An arginine near the C-terminus of the target, a bacterial SagB-type dehydrogenase domain-containing protein, marked one end of a largely hydrophobic site. Changes in binding were judged from predicted structures, so all contacts and outcomes were computed rather than measured.

Target sequence: MYPLQLYLVVGTVQDLTPGVYGYHPDRHHLVLIQRSDRRNLLASAAFGQDWLANAAAIVVFAADYNRTTRKYGESGKRYVHMKAGHAGQNLFLQAGALDLITVIVGDFDDEEIANVLGLPVQEQSLILMPIGRKQ

Starting minibinder, 82 residues: NDDDDEKESRRIAALIRIILPIVEFESMGVDDEEDEEELEEINEEFREKVKKAGGDEEKIEEAAEEFREDREKLIRRVRRRQ

The binder's first helix lay across the site, from target Arg133 to target Leu4. Every replacement was made in the binder, and each mutant was compared with its parent, the best design up to that point.

## Mutant 1: D5N/I16W

Binder Asp5 formed a salt bridge with target Arg133, and binder Ile16 rested on target Leu8. The mutant was expected to be a much weaker binder. It could not be placed reliably, perhaps because of the lost charge or the bulk of tryptophan.

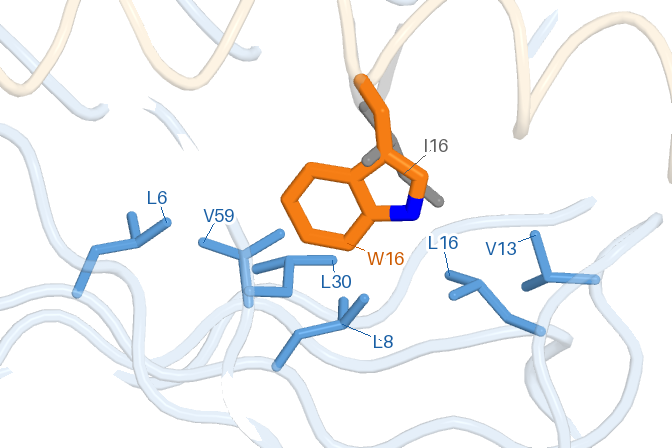
I16W (old side chain gray, new orange) near target Leu6, Leu8 and Val13 (blue). Each close-up shows one of several predicted models, with close polar atoms joined by dashes; a bond that most other predictions lack is treated as absent in the text.

## Mutant 2: E72R

Glu72, in the binder's third helix, had no lasting contact with the target. Reversing its charge was expected to give a weaker binder. The binding geometry became uncertain, which the contacts did not explain.

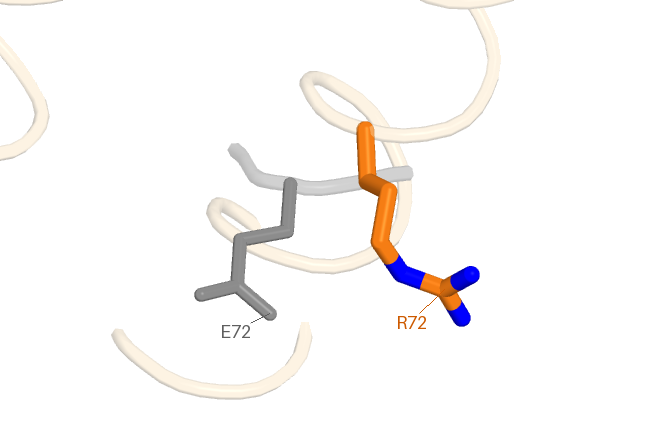
E72R, with no target residue close enough to show.

## Mutant 3: E6Y

Binder Glu6 only grazed target Gln14. With tyrosine there, the design was expected to be an equivalent binder. The ring also just brushed Gln14, suggesting a peripheral position.

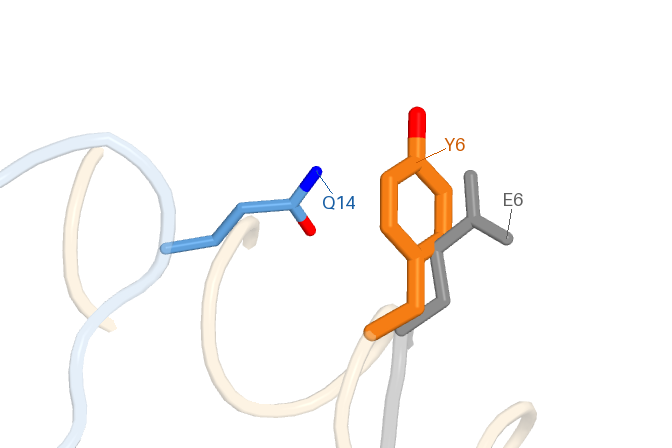
E6Y beside target Gln14.

## Mutant 4: L20V/S27N

Binder Leu20 lay against target Leu6 and Tyr23, while binder Ser27 hydrogen-bonded to the backbone of target Leu4. This mutant was expected to be a stronger binder and became the parent. Val20 met target Tyr23 and His28, and Asn27 kept the backbone bond while adding contact with target Tyr2, Pro3 and Leu4. A closer fit at this end may have helped, although neither replacement was tested alone.

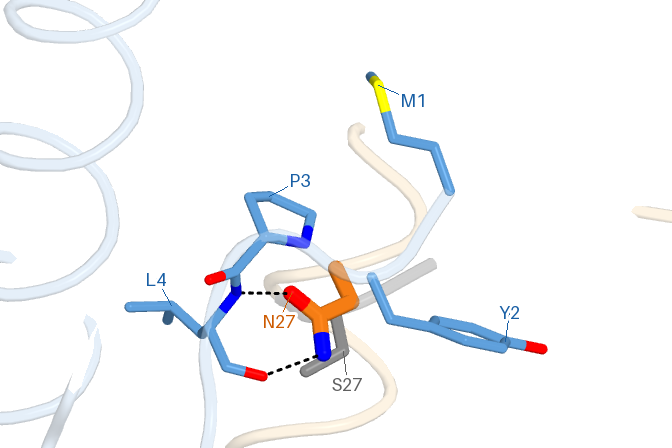
S27N beside target Tyr2, Pro3 and Leu4.

## Mutant 5: E6Q

Binder Glu6, still at the fringe of target Gln14, was exchanged for its neutral amide. The result was expected to be a comparable binder. Glutamine made equally little contact, so charge seemed unimportant here.

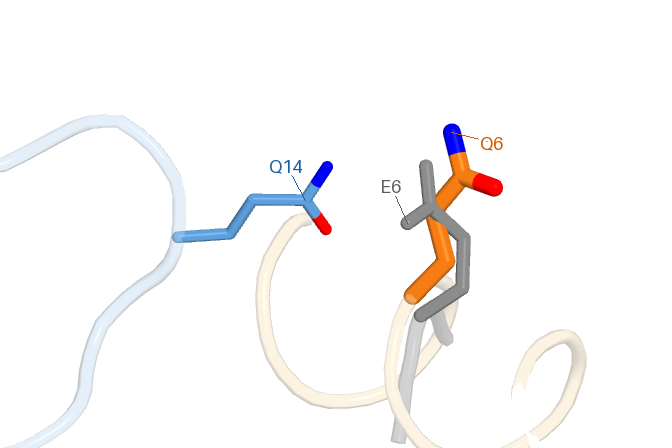
E6Q beside target Gln14.

## Mutant 6: D4S/E26D

Binder Asp4 made a backbone hydrogen bond with target Arg133. Binder Glu26 made one with target Lys83, bonded to target His86 and lay against His86 and Ala87. A weaker binder was expected. Ser4 scarcely reached Arg133, and the shorter Asp26 kept the Lys83 bond but traded His86 for target Asn90. Either loss could have been responsible.

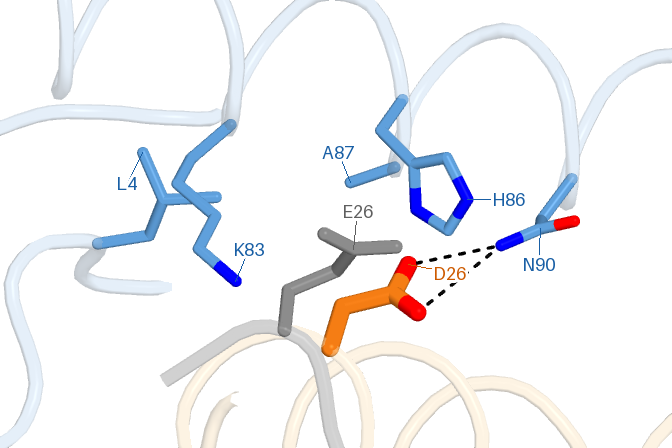
E26D among target Lys83, His86, Ala87 and Asn90.

## Mutant 7: L15Y/E26A

Binder Leu15 sat in a pocket of target Leu91, Gln94, Ala95, Leu98, Leu100 and Ile131, and binder Glu26 engaged target Lys83, His86 and Ala87. The pair was expected to produce a far weaker binder. Tyr15 stayed in the pocket and bonded to the Leu91 backbone, but nearby binder residues lost contacts, possibly through crowding. Ala26, lacking reach and polarity, no longer held the target.

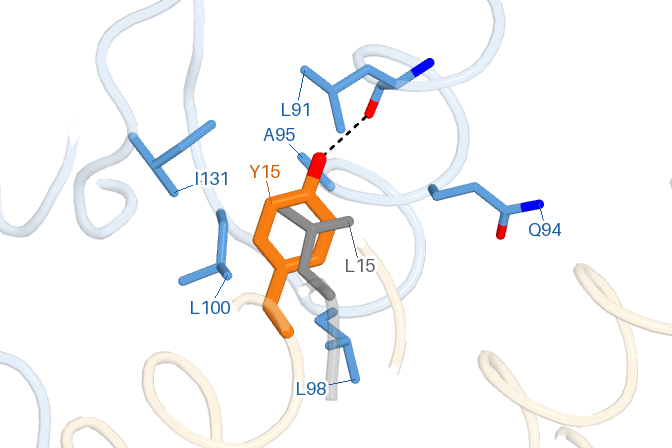
L15Y among target Leu91, Gln94, Leu98 and Ile131.

## Mutant 8: D5Q/I19V/V20L/F46N

Binder Asp5 paired with target Arg133, and binder Ile19 touched target Leu6, Val59 and Leu91. Binder Val20 met target Tyr23 and His28, while Phe46, on the binder's second helix, covered target Gln94 and Leu98. The combination was expected to be a much weaker binder. No dependable complex emerged, and reduced hydrophobic bulk at positions 19 and 46 was one plausible cause.

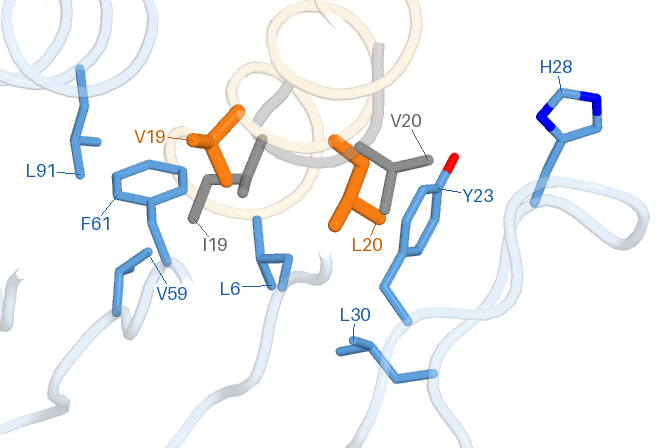
V20L and I19V near target Leu6, Tyr23, Val59 and Leu91.

## Mutant 9: I12Y/I19W/I22L/E24W

Binder Ile12 touched target Val13 and Leu100, binder Ile19 the patch around target Val59, and binder Ile22 target Ala87 and Asn90. Binder Glu24 hydrogen-bonded to target Tyr23 and His28. A far weaker binder was expected, with no reliable placement. The added aromatic rings probably overfilled the contact face.

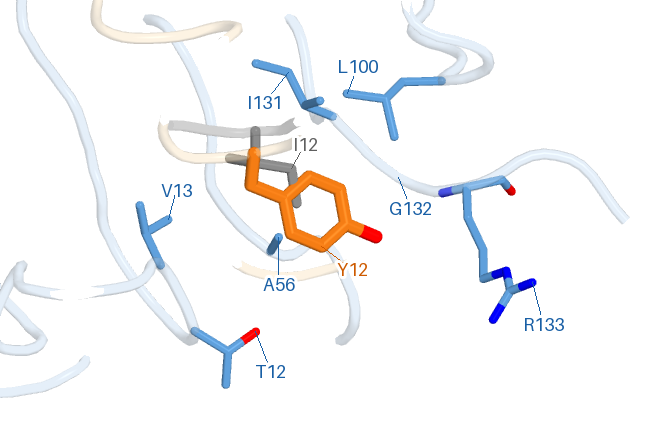
I12Y near target Val13, Ala56, Leu100 and Ile131.

## Mutant 10: L15T/I22P

Binder Leu15 filled the pocket beside target Leu91, and binder Ile22 rested on target Ala87 and Asn90. The mutant was expected to be a much weaker binder, and its position on the target was unresolved. Small, polar threonine may have underfilled the pocket, and proline may have distorted the helix.

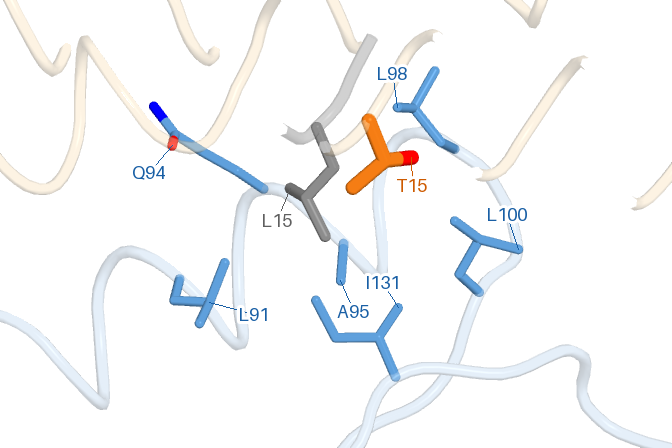
L15T among target Leu91, Ala95, Leu98 and Leu100.

## Mutant 11: F67H

Phe67, in the binder's third helix, lightly touched target Gln94. Histidine there was expected to make a much stronger binder, and this became the parent. His67 hydrogen-bonded to Gln94, suggesting that a polar ring suited the amide better. Contacts also shifted along the first helix, where binder Ile12 reached target Ile131 and binder Asp5 lost its salt bridge.

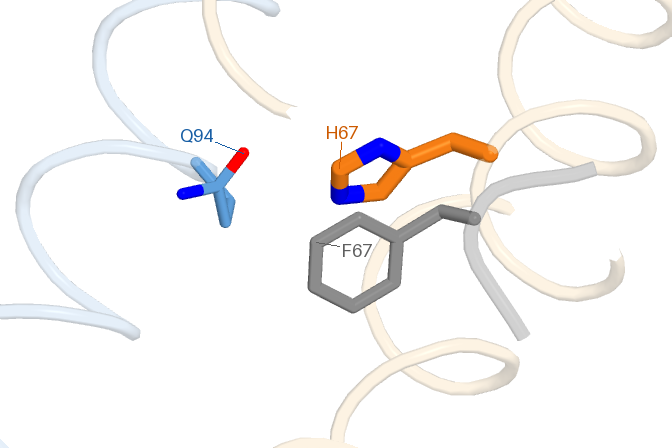
F67H beside target Gln94.

## Mutant 12: I19L

Binder Ile19 now touched target Leu6 and Val59. The leucine mutant was expected to be a similar binder, and the parent was retained. Leu19 additionally reached target Leu91, but binder His67 lost its bond to target Gln94. Either the changes offset each other or that bond alone did not explain the benefit of histidine.

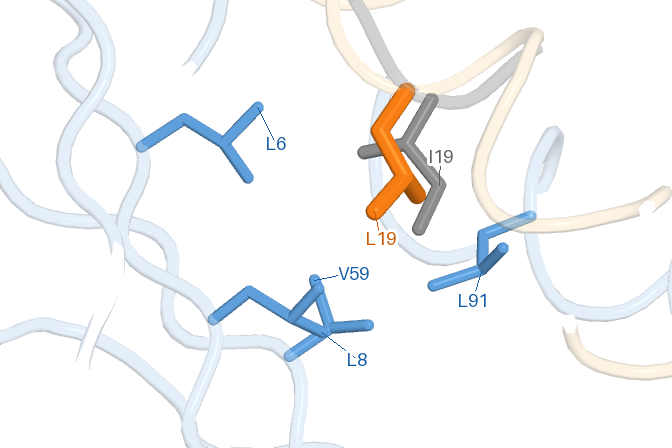
I19L among target Leu6, Val59 and Leu91.

## Mutant 13: N27E/L39Y

Binder Asn27 lay against target Tyr2 and Leu4 and bonded to the Leu4 backbone, while binder Leu39 skimmed target Asn90. These replacements were expected to yield a far weaker binder. Glu27 lost the bond and only brushed the target's N-terminus, and Tyr39 remained marginal. The longer, charged glutamate, unable to donate a side-chain hydrogen bond, may have fitted poorly.

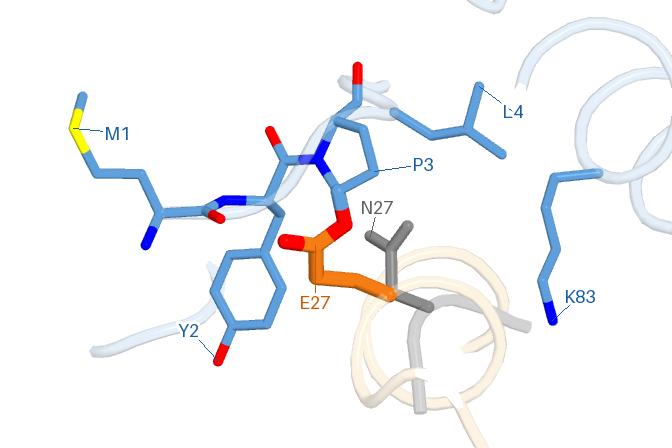
N27E near target Met1, Tyr2, Pro3 and Leu4.

## Mutant 14: I12G/E26T/L39N/F46Y

Binder Ile12 contacted target Val13, Leu100 and Ile131, and binder Glu26 target Leu4, Lys83 and His86. Binder Leu39 grazed target Asn90, while binder Phe46 covered target Gln94, Ala97 and Leu98. A much weaker binder was expected. The binder shifted, Gly12 and Tyr46 made little contact, and Asn39 made none that lasted. Thr26 bonded to Asn90 instead of His86. Lost hydrophobic packing probably contributed.

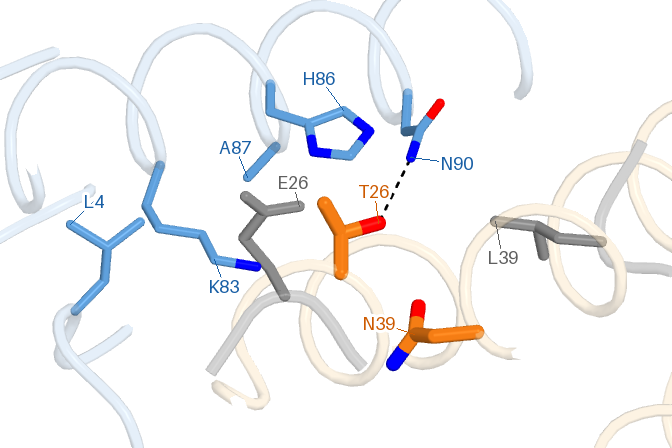
E26T and L39N near target Lys83, His86 and Asn90.

## Mutant 15: I12V/I19L/P21A/G54D

Binder Ile12 touched target Val13, Leu100 and Ile131, and binder Ile19 target Leu6 and Val59. Binder Pro21 and Gly54, the latter in a loop, had no lasting target contact. This mutant was expected to be a stronger binder and became the parent. Val12 added target Ala56, Leu19 added target Phe61 and Leu91, and binder Asp5 regained its salt bridge. Ala21 and Asp54 stayed off the interface, although removing proline may have steadied the helix. I19L alone had been neutral, so the gain probably needed at least one other replacement.

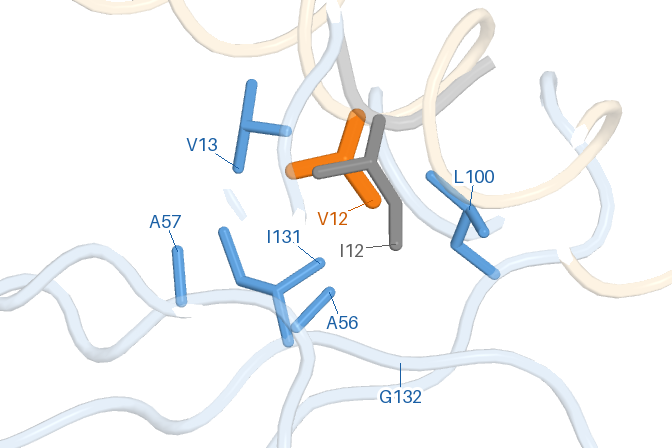
I12V among target Val13, Ala56, Leu100 and Ile131.

## Mutant 16: L19N/E24D

Binder Leu19 lay on target Leu6, Val59, Phe61 and Leu91, and binder Glu24 bonded to target Tyr23. The double mutant was expected to be a far weaker binder. Asn19 retained only Leu91, whereas Asp24 kept the Tyr23 bond and added one to target Tyr2. A polar amide on the hydrophobic patch was the likelier cause.

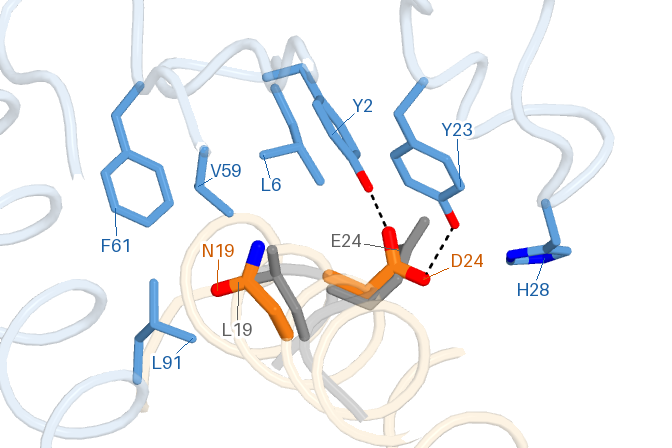
L19N and E24D near target Leu6, Tyr23, Val59 and Leu91.

## Final design and target preferences

Mutant 15 was the best overall and was expected to be a much stronger binder than the starting design. It carried I12V/I19L/L20V/P21A/S27N/G54D/F67H.

Final sequence: NDDDDEKESRRVAALIRILVAIVEFENMGVDDEEDEEELEEINEEFREKVKKADGDEEKIEEAAEEHREDREKLIRRVRRRQ

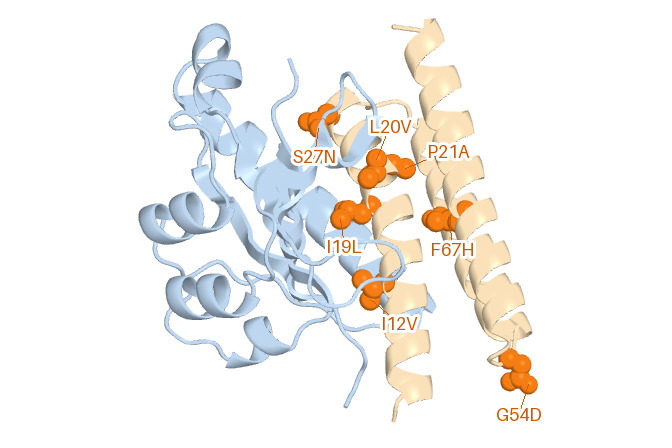
The final complex, with the target pale blue, the binder pale orange and side chains that differ from the start as orange spheres.

The predictions favored a helix with medium-sized aliphatic side chains at binder positions 12, 15, 16 and 19, covering the hydrophobic surface that included target Leu6, Leu8, Val13, Val59, Leu91 and Leu100. Binder Phe46 extended this cover over target Leu98. The clearest single gain came from histidine at binder position 67, facing target Gln94.

Polar groups secured the ends of the helix in the best model. Binder Asp5 and Glu8 paired with target Arg133, binder Glu26 reached target His86, and binder Asn27 bonded to the backbone of target Leu4. Binder position 6 tolerated both replacements tried.

The predictions argued against aromatic, polar or very small residues in the aliphatic row, proline at position 22, shorter side chains at 26 and glutamate at 27, although all were tested only in combination. Arginine at 72 was disfavored on its own, despite lying away from the interface.